The target was a glutaredoxin domain-containing protein from Microthrixaceae, with this sequence: MSDHHPPHAEAQSQDPAEVDDTERFVEFYWRPGCPFCMSLKHGLARAGIEMLPFNIWDDQRAADTVRSAAGGNETVPTVGFGGDFLVNPRPAEVLNLIATHDPEWAAELLGAETSKRRWFKRG
The starting binder was a minibinder of 68 residues: QKKLSKKEREKMLKEFYEFIGFYIMYRREGDYEFAEELKEKYREYQIKEYGITEEEFDRMMRIGEALQ

Folding the sequences together gives this model.
Amino acid sequence: MSDHHPPHAEAQSQDPAEVDDTERFVEFYWRPGCPFCMSLKHGLARAGIEMLPFNIWDDQRAADTVRSAAGGNETVPTVGFGGDFLVNPRPAEVLNLIATHDPEWAAELLGAETSKRRWFKRG
Amino acid sequence: QKKLSKKEREKMLKEFYEFIGFYIMYRREGDYEFAEELKEKYREYQIKEYGITEEEFDRMMRIGEALQ
């Protein structure tokens, strides 16, 4: 496995916030035509959770990963983070998984949600 | 014209009821752009996977929406 950051990106990627962002994503396992997959993807995006998507129909290694996580079945959506996996989770469960492995990231995500709600309630 | 077995039709309908639940939920939330995107991608999937016609999909949509 190789990081495909181009070598020239070092000068362009020296933003301190980018260092945090490059390590903060969940693995998102999905397939075409899966309504639960589309709904979860949408919910995670609304929560500001960055995803690295794996279409299990196009990627045998991703399919093998899901089978191991789901007890022998290729059940999607499946979310991976910190070496743990959730099968068919809701966005709140994904946030709890994030909190288990990266509590600071989870706190930042929750803070952004609170700020959005306060701004929407302008009197 | 593809004719579905009883098991294939039951699977197709179960998946359809899952989809329409999400579609209606997003419409009630006012997320019309995503609701329409979900419907269109799901329509393409059902046509490919089950060989249903667009007219049949539209009929199932009318029935499913009426049950809400």

Glutaredoxins are small redox proteins that work through a pair of cysteines, and here that pair sat in the target's stretch C34-P35-F36-C37. The binder was aimed at the surface around it. Part of that surface was loop: R31, P32, G33 and, further along the chain, W57. The rest was helix: P35, F36, M38, S39, H42 and R46. It was a mixed site, with greasy and aromatic surface at P35, F36, M38 and W57, positive charge at R31 and R46, and polar groups at S39 and H42.

The starting binder met this site mainly with two helices. From helix 1, E18, F19 and F22 lay against P35 and F36, Y26 reached S39 and H42, and E29 paired with R46. D31, in the loop between the helices, hydrogen-bonded to H42. From helix 2, F34, L38 and K41 covered M38, Y42 met P35, and Y45 sat in the pocket formed by P32, G33 and W57.

The structures were computer models, and the effects on binding were predicted by scoring the modelled interfaces; nothing was measured. Each design below was compared with the running best, which changed only when a design was predicted to beat it. Try to guess each outcome from the chemistry before reading on.

The first design carried two edits in helix 1 of the binder, Y26→E and E29→Y. Y26 had hydrogen-bonded to S39 and rested on H42, while E29 had formed a salt bridge with R46. Swapping in the pair was predicted to leave a weaker binder, so the starting design remained the running best. The model gave no trustworthy placement for either new residue. One likely factor was charge: E29→Y removed the negative partner of R46. The two edits came together, so their effects could not be separated.

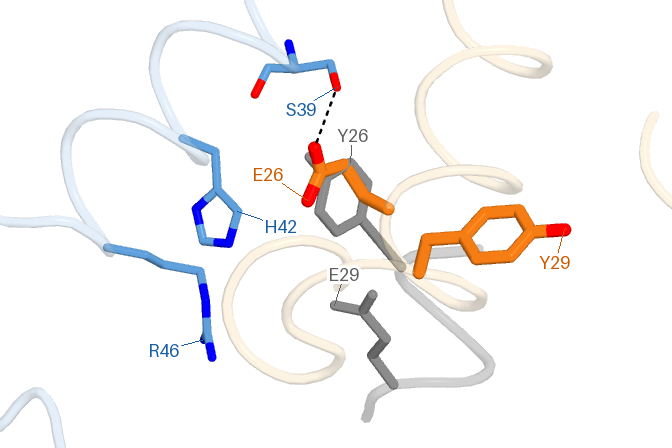
Close-up of Y26→E and E29→Y near target residues S39, H42 and R46, with the old side chains gray, the new ones orange and the target's residues blue. Throughout, dashed lines are the polar contacts of just the one model drawn; the discussion ignores those that don't recur across predictions.

The next design made a single edit in helix 2, F34→H. F34 had lain against M38 and H42 of the target. The binder with F34→H was predicted to be a weaker hit than the running best, and the edit was dropped. The new histidine could not be placed with confidence. Histidine is smaller and more polar than phenylalanine, which probably suited the greasy side chain of M38 less well.

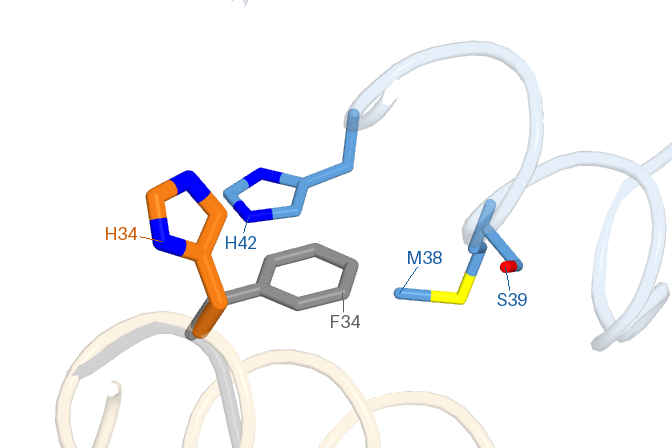
Close-up of F34→H, laid onto the earlier design's pose, with target residues M38, S39 and H42.

Position 34 came up again in the next design, as F34→A, this time joined by E15→K in helix 1. E15 had made only slight contact with R31 and P35, and F34 still covered M38 and H42. On the matter of E15→K with F34→A, predicted binding suffered, and the running best stood. Neither new side chain had a reliable pose. The lysine put a positive charge near the positive R31, and the alanine gave up nearly all the bulk of the phenylalanine. Either could have contributed, and the design did not show which mattered more.

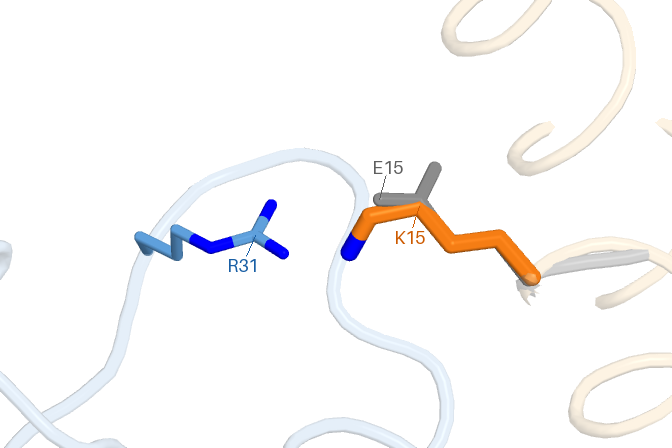
Close-up of E15→K, laid onto the earlier design's pose, with target residue R31.

If a smaller residue had not helped at position 34, what about a larger one? The next design tried F34→W, again replacing the ring that touched M38 and H42. Swapping it in was expected to leave a weaker binder, so phenylalanine stayed. The tryptophan's position was too uncertain to read. It kept the aromatic character but added bulk, so a poor fit in the space available was a reasonable inference.

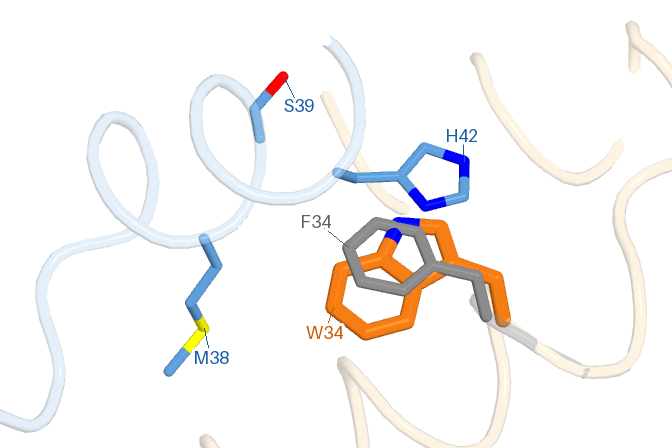
Close-up of F34→W with target residues M38, S39 and H42.

The following design turned to the middle of helix 1 with F22→M. F22 had touched three target residues, P35, F36 and S39. The binder with F22→M was predicted to be a weaker hit than the running best, and the edit was not kept. No dependable contacts could be listed for the methionine. Methionine is also nonpolar and of fair size, so the contacts did not explain the loss.

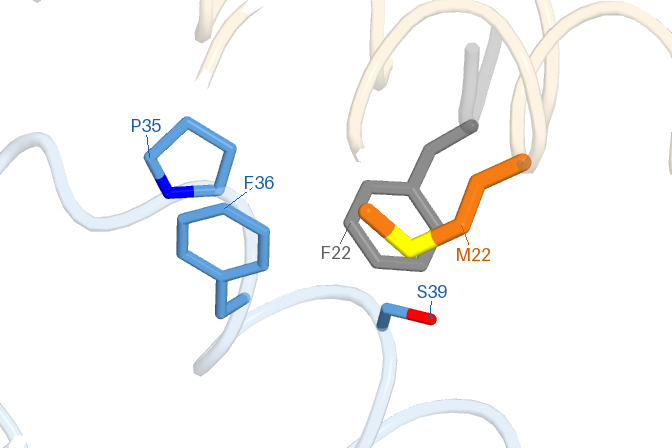
Close-up of F22→M with target residues P35, F36 and S39.

The next design placed the same kind of side chain at the far end of the interface, as Y45→M in helix 2. Y45 had been the binder's contact with P32, G33 and W57. On the matter of Y45→M, predicted binding suffered, and the tyrosine was retained. The model was unsure where the methionine went. The edit removed an aromatic ring from beside the aromatic W57, and that loss was the likeliest reason.

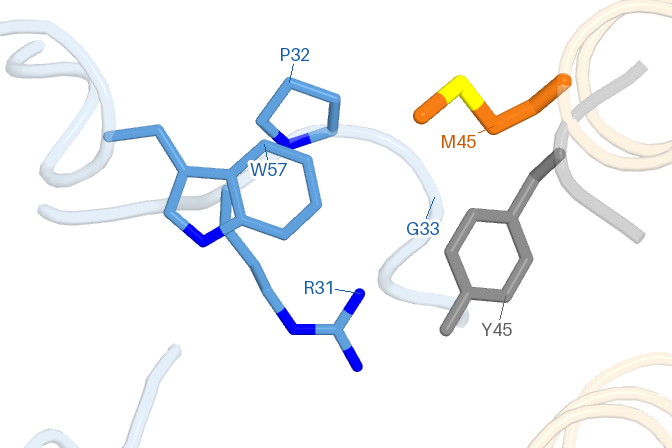
Close-up of Y45→M with target residues R31, P32, G33 and W57.

Position 45 was edited again in the next design, now as Y45→F, together with Y17→E in helix 1. Y45 touched P32, G33 and W57 as before, whereas Y17 had no steady contact with the target. Swapping in the two edits was predicted to leave a far stronger binder, and this design became the running best. F45 kept all three of the tyrosine's contacts, E17 touched nothing steadily, and Y26 now also rested against S39. Phenylalanine keeps the ring and drops only the hydroxyl, which may have suited this largely nonpolar pocket. Still, the gain belonged to the pair, and nothing here divided it between them.

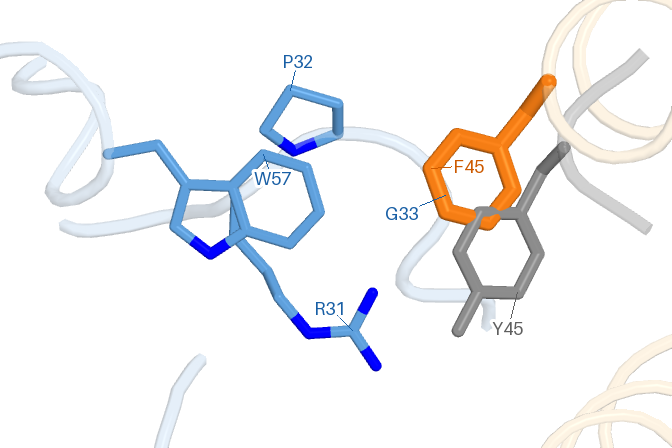
Close-up of Y45→F with target residues R31, P32, G33 and W57.

From that new running best, the next design made the edit E29→W in helix 1. In the starting binder E29 had paired with R46, but in the running best it no longer held a steady contact with the target. The binder with E29→W was predicted to be a weaker hit than the running best, so the glutamate stayed. W29 made no steady contact either. With nothing touching before or after, the contacts gave no explanation.

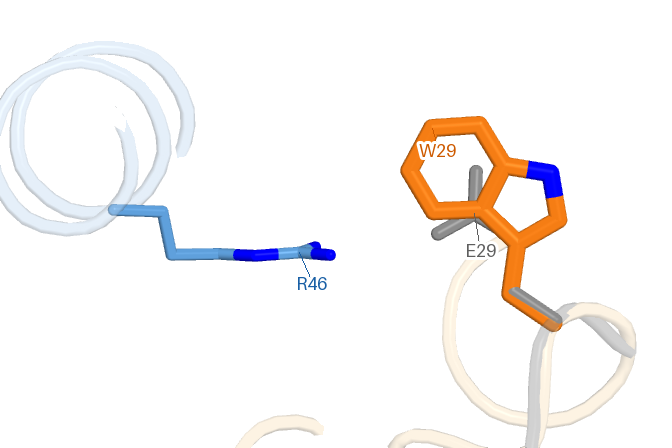
Close-up of E29→W with target residue R46.

The next design returned to position 15 with E15→I. In the running best, E15 formed a salt bridge with R31 of the target. On the matter of E15→I, predicted binding suffered, and the edit was not carried forward. The isoleucine lay against P35 instead, and elsewhere Y42 lost its contact with M38. Isoleucine has no charge to offer R31, so the lost salt bridge was the most likely cost, one that the new greasy contact apparently did not repay.

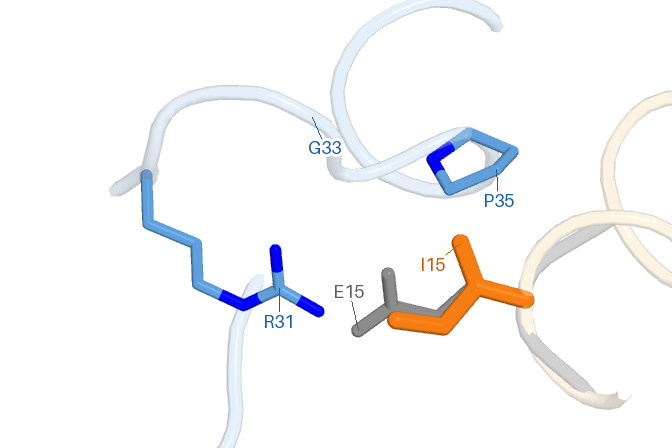
Close-up of E15→I with target residues R31, G33 and P35.

Another acid in helix 1 was edited next, as E18→Q. E18 had rested against P35 and F36, two nonpolar residues of the target. Swapping in the glutamine was predicted to leave a stronger binder, and the edit was kept. Q18 touched the same two residues. Glutamine is almost the same size as glutamate but carries no charge, so the gain may have come from no longer holding a negative charge against a greasy surface. The running best now held Y17→E, E18→Q and Y45→F.

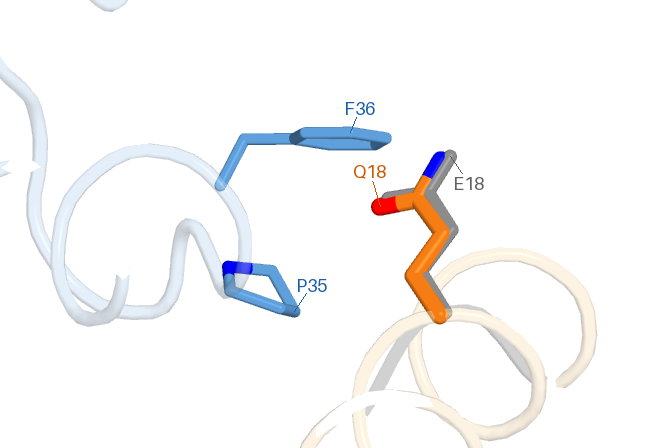
Close-up of E18→Q with target residues P35 and F36.

The next design edited helix 2 twice, with F45→L and E49→A. F45 filled the pocket of P32, G33 and W57, and E49 also lay against W57. The binder with both edits was predicted to be a far weaker hit than the running best, which was left unchanged. Neither new residue could be placed reliably. Leucine is greasy but has no ring, and alanine is very small, so both edits probably cut the cover over W57. Their shares of the loss could not be told apart.

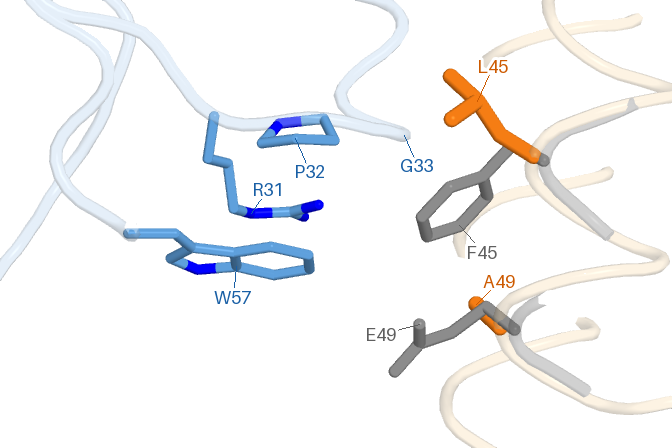
Close-up of F45→L and E49→A with target residues R31, P32, G33 and W57.

Next came the first edit at position 38 of helix 2, L38→D. L38 had one partner, M38 of the target, which happens to share its number. On the matter of L38→D, predicted binding suffered badly, and the leucine stayed. The aspartate had no clear pose. Putting a short, charged side chain where a greasy one had met the nonpolar M38 was the probable fault.

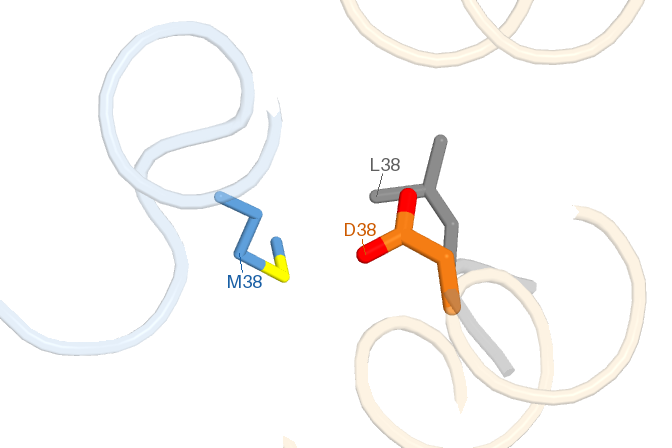
Close-up of L38→D, laid onto the earlier design's pose, with target residue M38.

The following design paired two edits in helix 1, F19→W and Y26→I. F19 had touched P35, while Y26 had hydrogen-bonded to S39 and rested on both S39 and H42. Swapping in the pair was expected to leave a far weaker binder, so neither edit was kept. Both new side chains were left without a trustworthy position. Isoleucine cannot form the side-chain hydrogen bond that tyrosine made to S39, which may account for part of the drop. How much the tryptophan contributed was unknown.

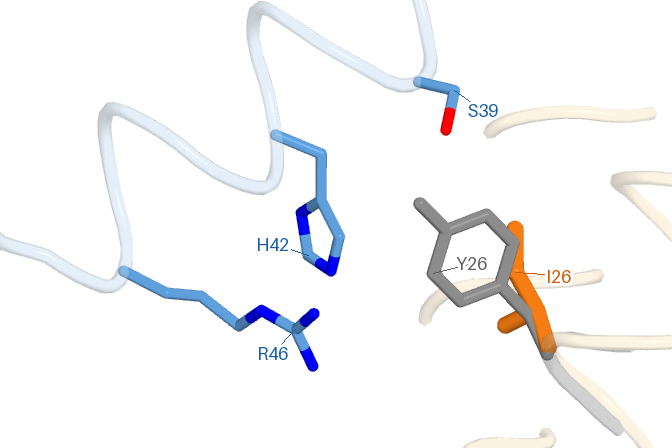
Close-up of Y26→I, laid onto the earlier design's pose, with target residues S39, H42 and R46.

Position 22 was edited a second time in the next design, as F22→L. The phenylalanine still met P35, F36 and S39. The binder with F22→L was predicted to be a stronger hit than the running best, and it took over that place. L22 held the same three contacts. Around it, E15 now also touched P35, F34 touched S39 and K41 touched M38. The smaller leucine may have let its neighbours settle closer to the target. The contacts did not show why leucine did better here than methionine had in the earlier background.

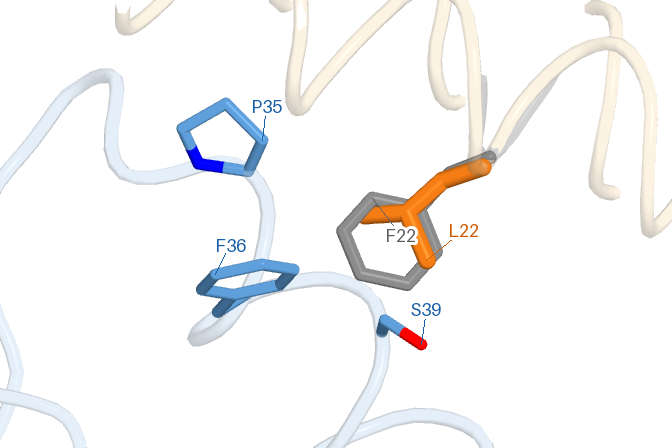
Close-up of F22→L with target residues P35, F36 and S39.

The next design went back to position 38 with a milder edit, L38→V. L38 was still resting on M38 of the target. On the matter of L38→V, predicted binding suffered badly, and the leucine was kept. The valine made only slight contact with M38. Valine is just as greasy but shorter, so lost reach was the natural inference.

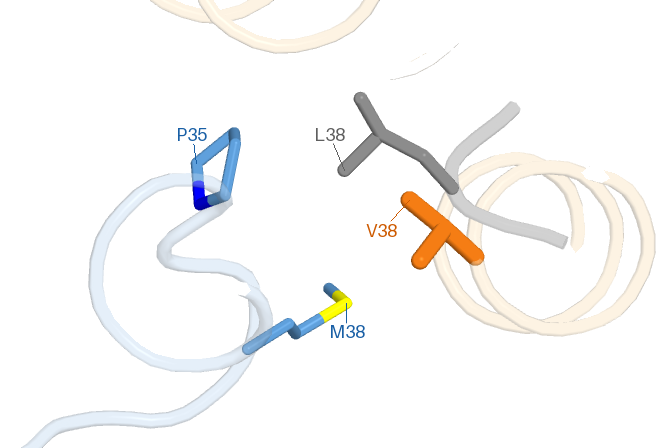
Close-up of L38→V with target residues P35 and M38.

A longer side chain was tried at the same place in the next design, L38→M, again where the leucine met M38. Swapping it in was predicted to leave an equally good binder, about level with the running best, which therefore stayed as it was. The methionine kept the contact with M38, and F34 picked up a contact with M38 as well. Methionine is nonpolar and long enough to reach, which fits its holding level.

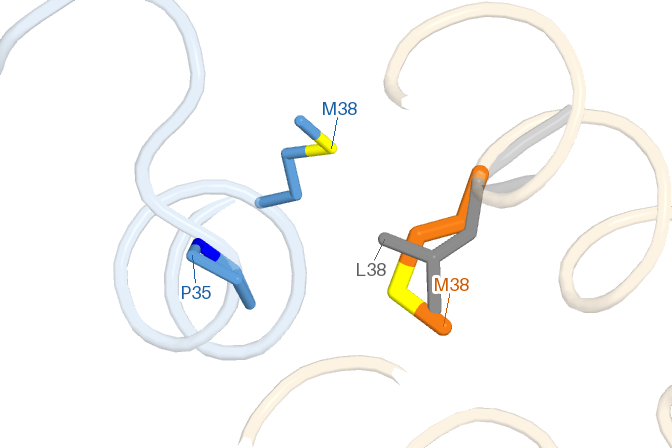
Close-up of L38→M with target residues P35 and M38.

The next design combined an edit in each helix, L22→S and F45→N. L22 had touched P35, F36 and S39, and F45 had touched P32, G33 and W57. The binder with both edits was predicted to be a far weaker hit than the running best, and neither was kept. The whole binder shifted on the target. S22 kept only a slight contact with S39, while N45 hydrogen-bonded to the backbone of G33 and touched P35. E29 formed a salt bridge with R46, and Q18 hydrogen-bonded to N88, but E15 lost its salt bridge with R31. Two greasy side chains had become small polar ones, and the new polar contacts apparently did not make up for them.

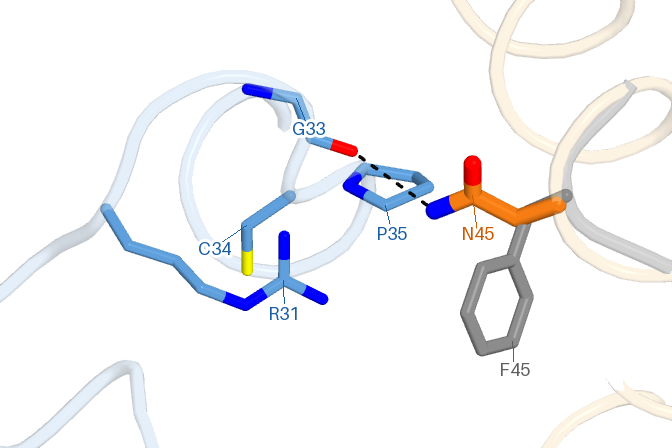
Close-up of F45→N, with the old binder laid onto the new pose, and target residues R31, G33, C34 and P35.

That was the last design. The overall best was the one that introduced F22→L, and it differed from the starting binder by four edits: Y17→E, E18→Q, F22→L and Y45→F. It was predicted to bind far better than the start, through an interface modelled with confidence. Its sequence was: QKKLSKKEREKMLKEFEQFIGLYIMYRREGDYEFAEELKEKYREFQIKEYGITEEEFDRMMRIGEALQ

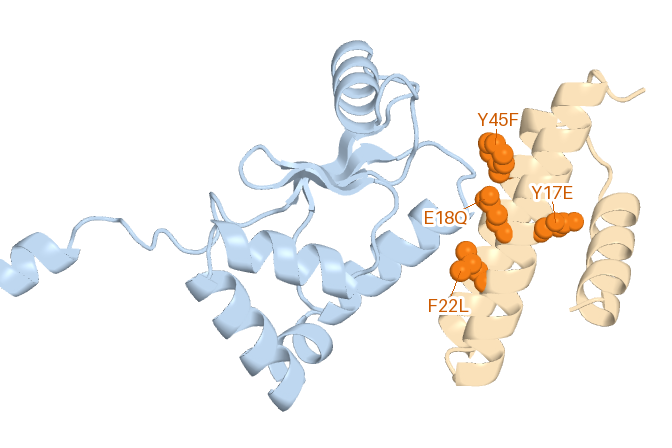
The whole final complex, with the target pale blue, the binder pale orange and the side chains that differ from the start shown as orange spheres.

What, then, did this target want from a binder, as far as the predictions go? They favored an aromatic residue at position 45, against P32, G33 and W57. Phenylalanine was part of the largest gain, although it arrived with Y17→E. Methionine alone was worse, and leucine and asparagine were far worse, each alongside a second edit. At position 38, facing the target's M38, they favored a greasy side chain with some length: leucine and methionine were level, valine fell short and aspartate fared as badly.

Along helix 1, the predictions favored leucine at position 22, against P35, F36 and S39, and an uncharged glutamine at 18, against P35 and F36. They favored keeping an acid at 15 to pair with R31. Position 26 seemed to want its tyrosine, for S39 and H42, and 19 its phenylalanine, for P35, but both were tested only in pairs of edits. Position 34 favored phenylalanine over both histidine and tryptophan. D31, which met H42 and R46 in the final model, was never edited, so its value remained an open question.

The things to avoid were charge or short side chains against M38, loss of the ring beside W57, and loss of the negative charge opposite R31. E29→W was a useful caution too: an edit can be predicted to hurt even where no steady contact is seen. All of this describes what the models favored, and whether any of these designs truly binds is unknown.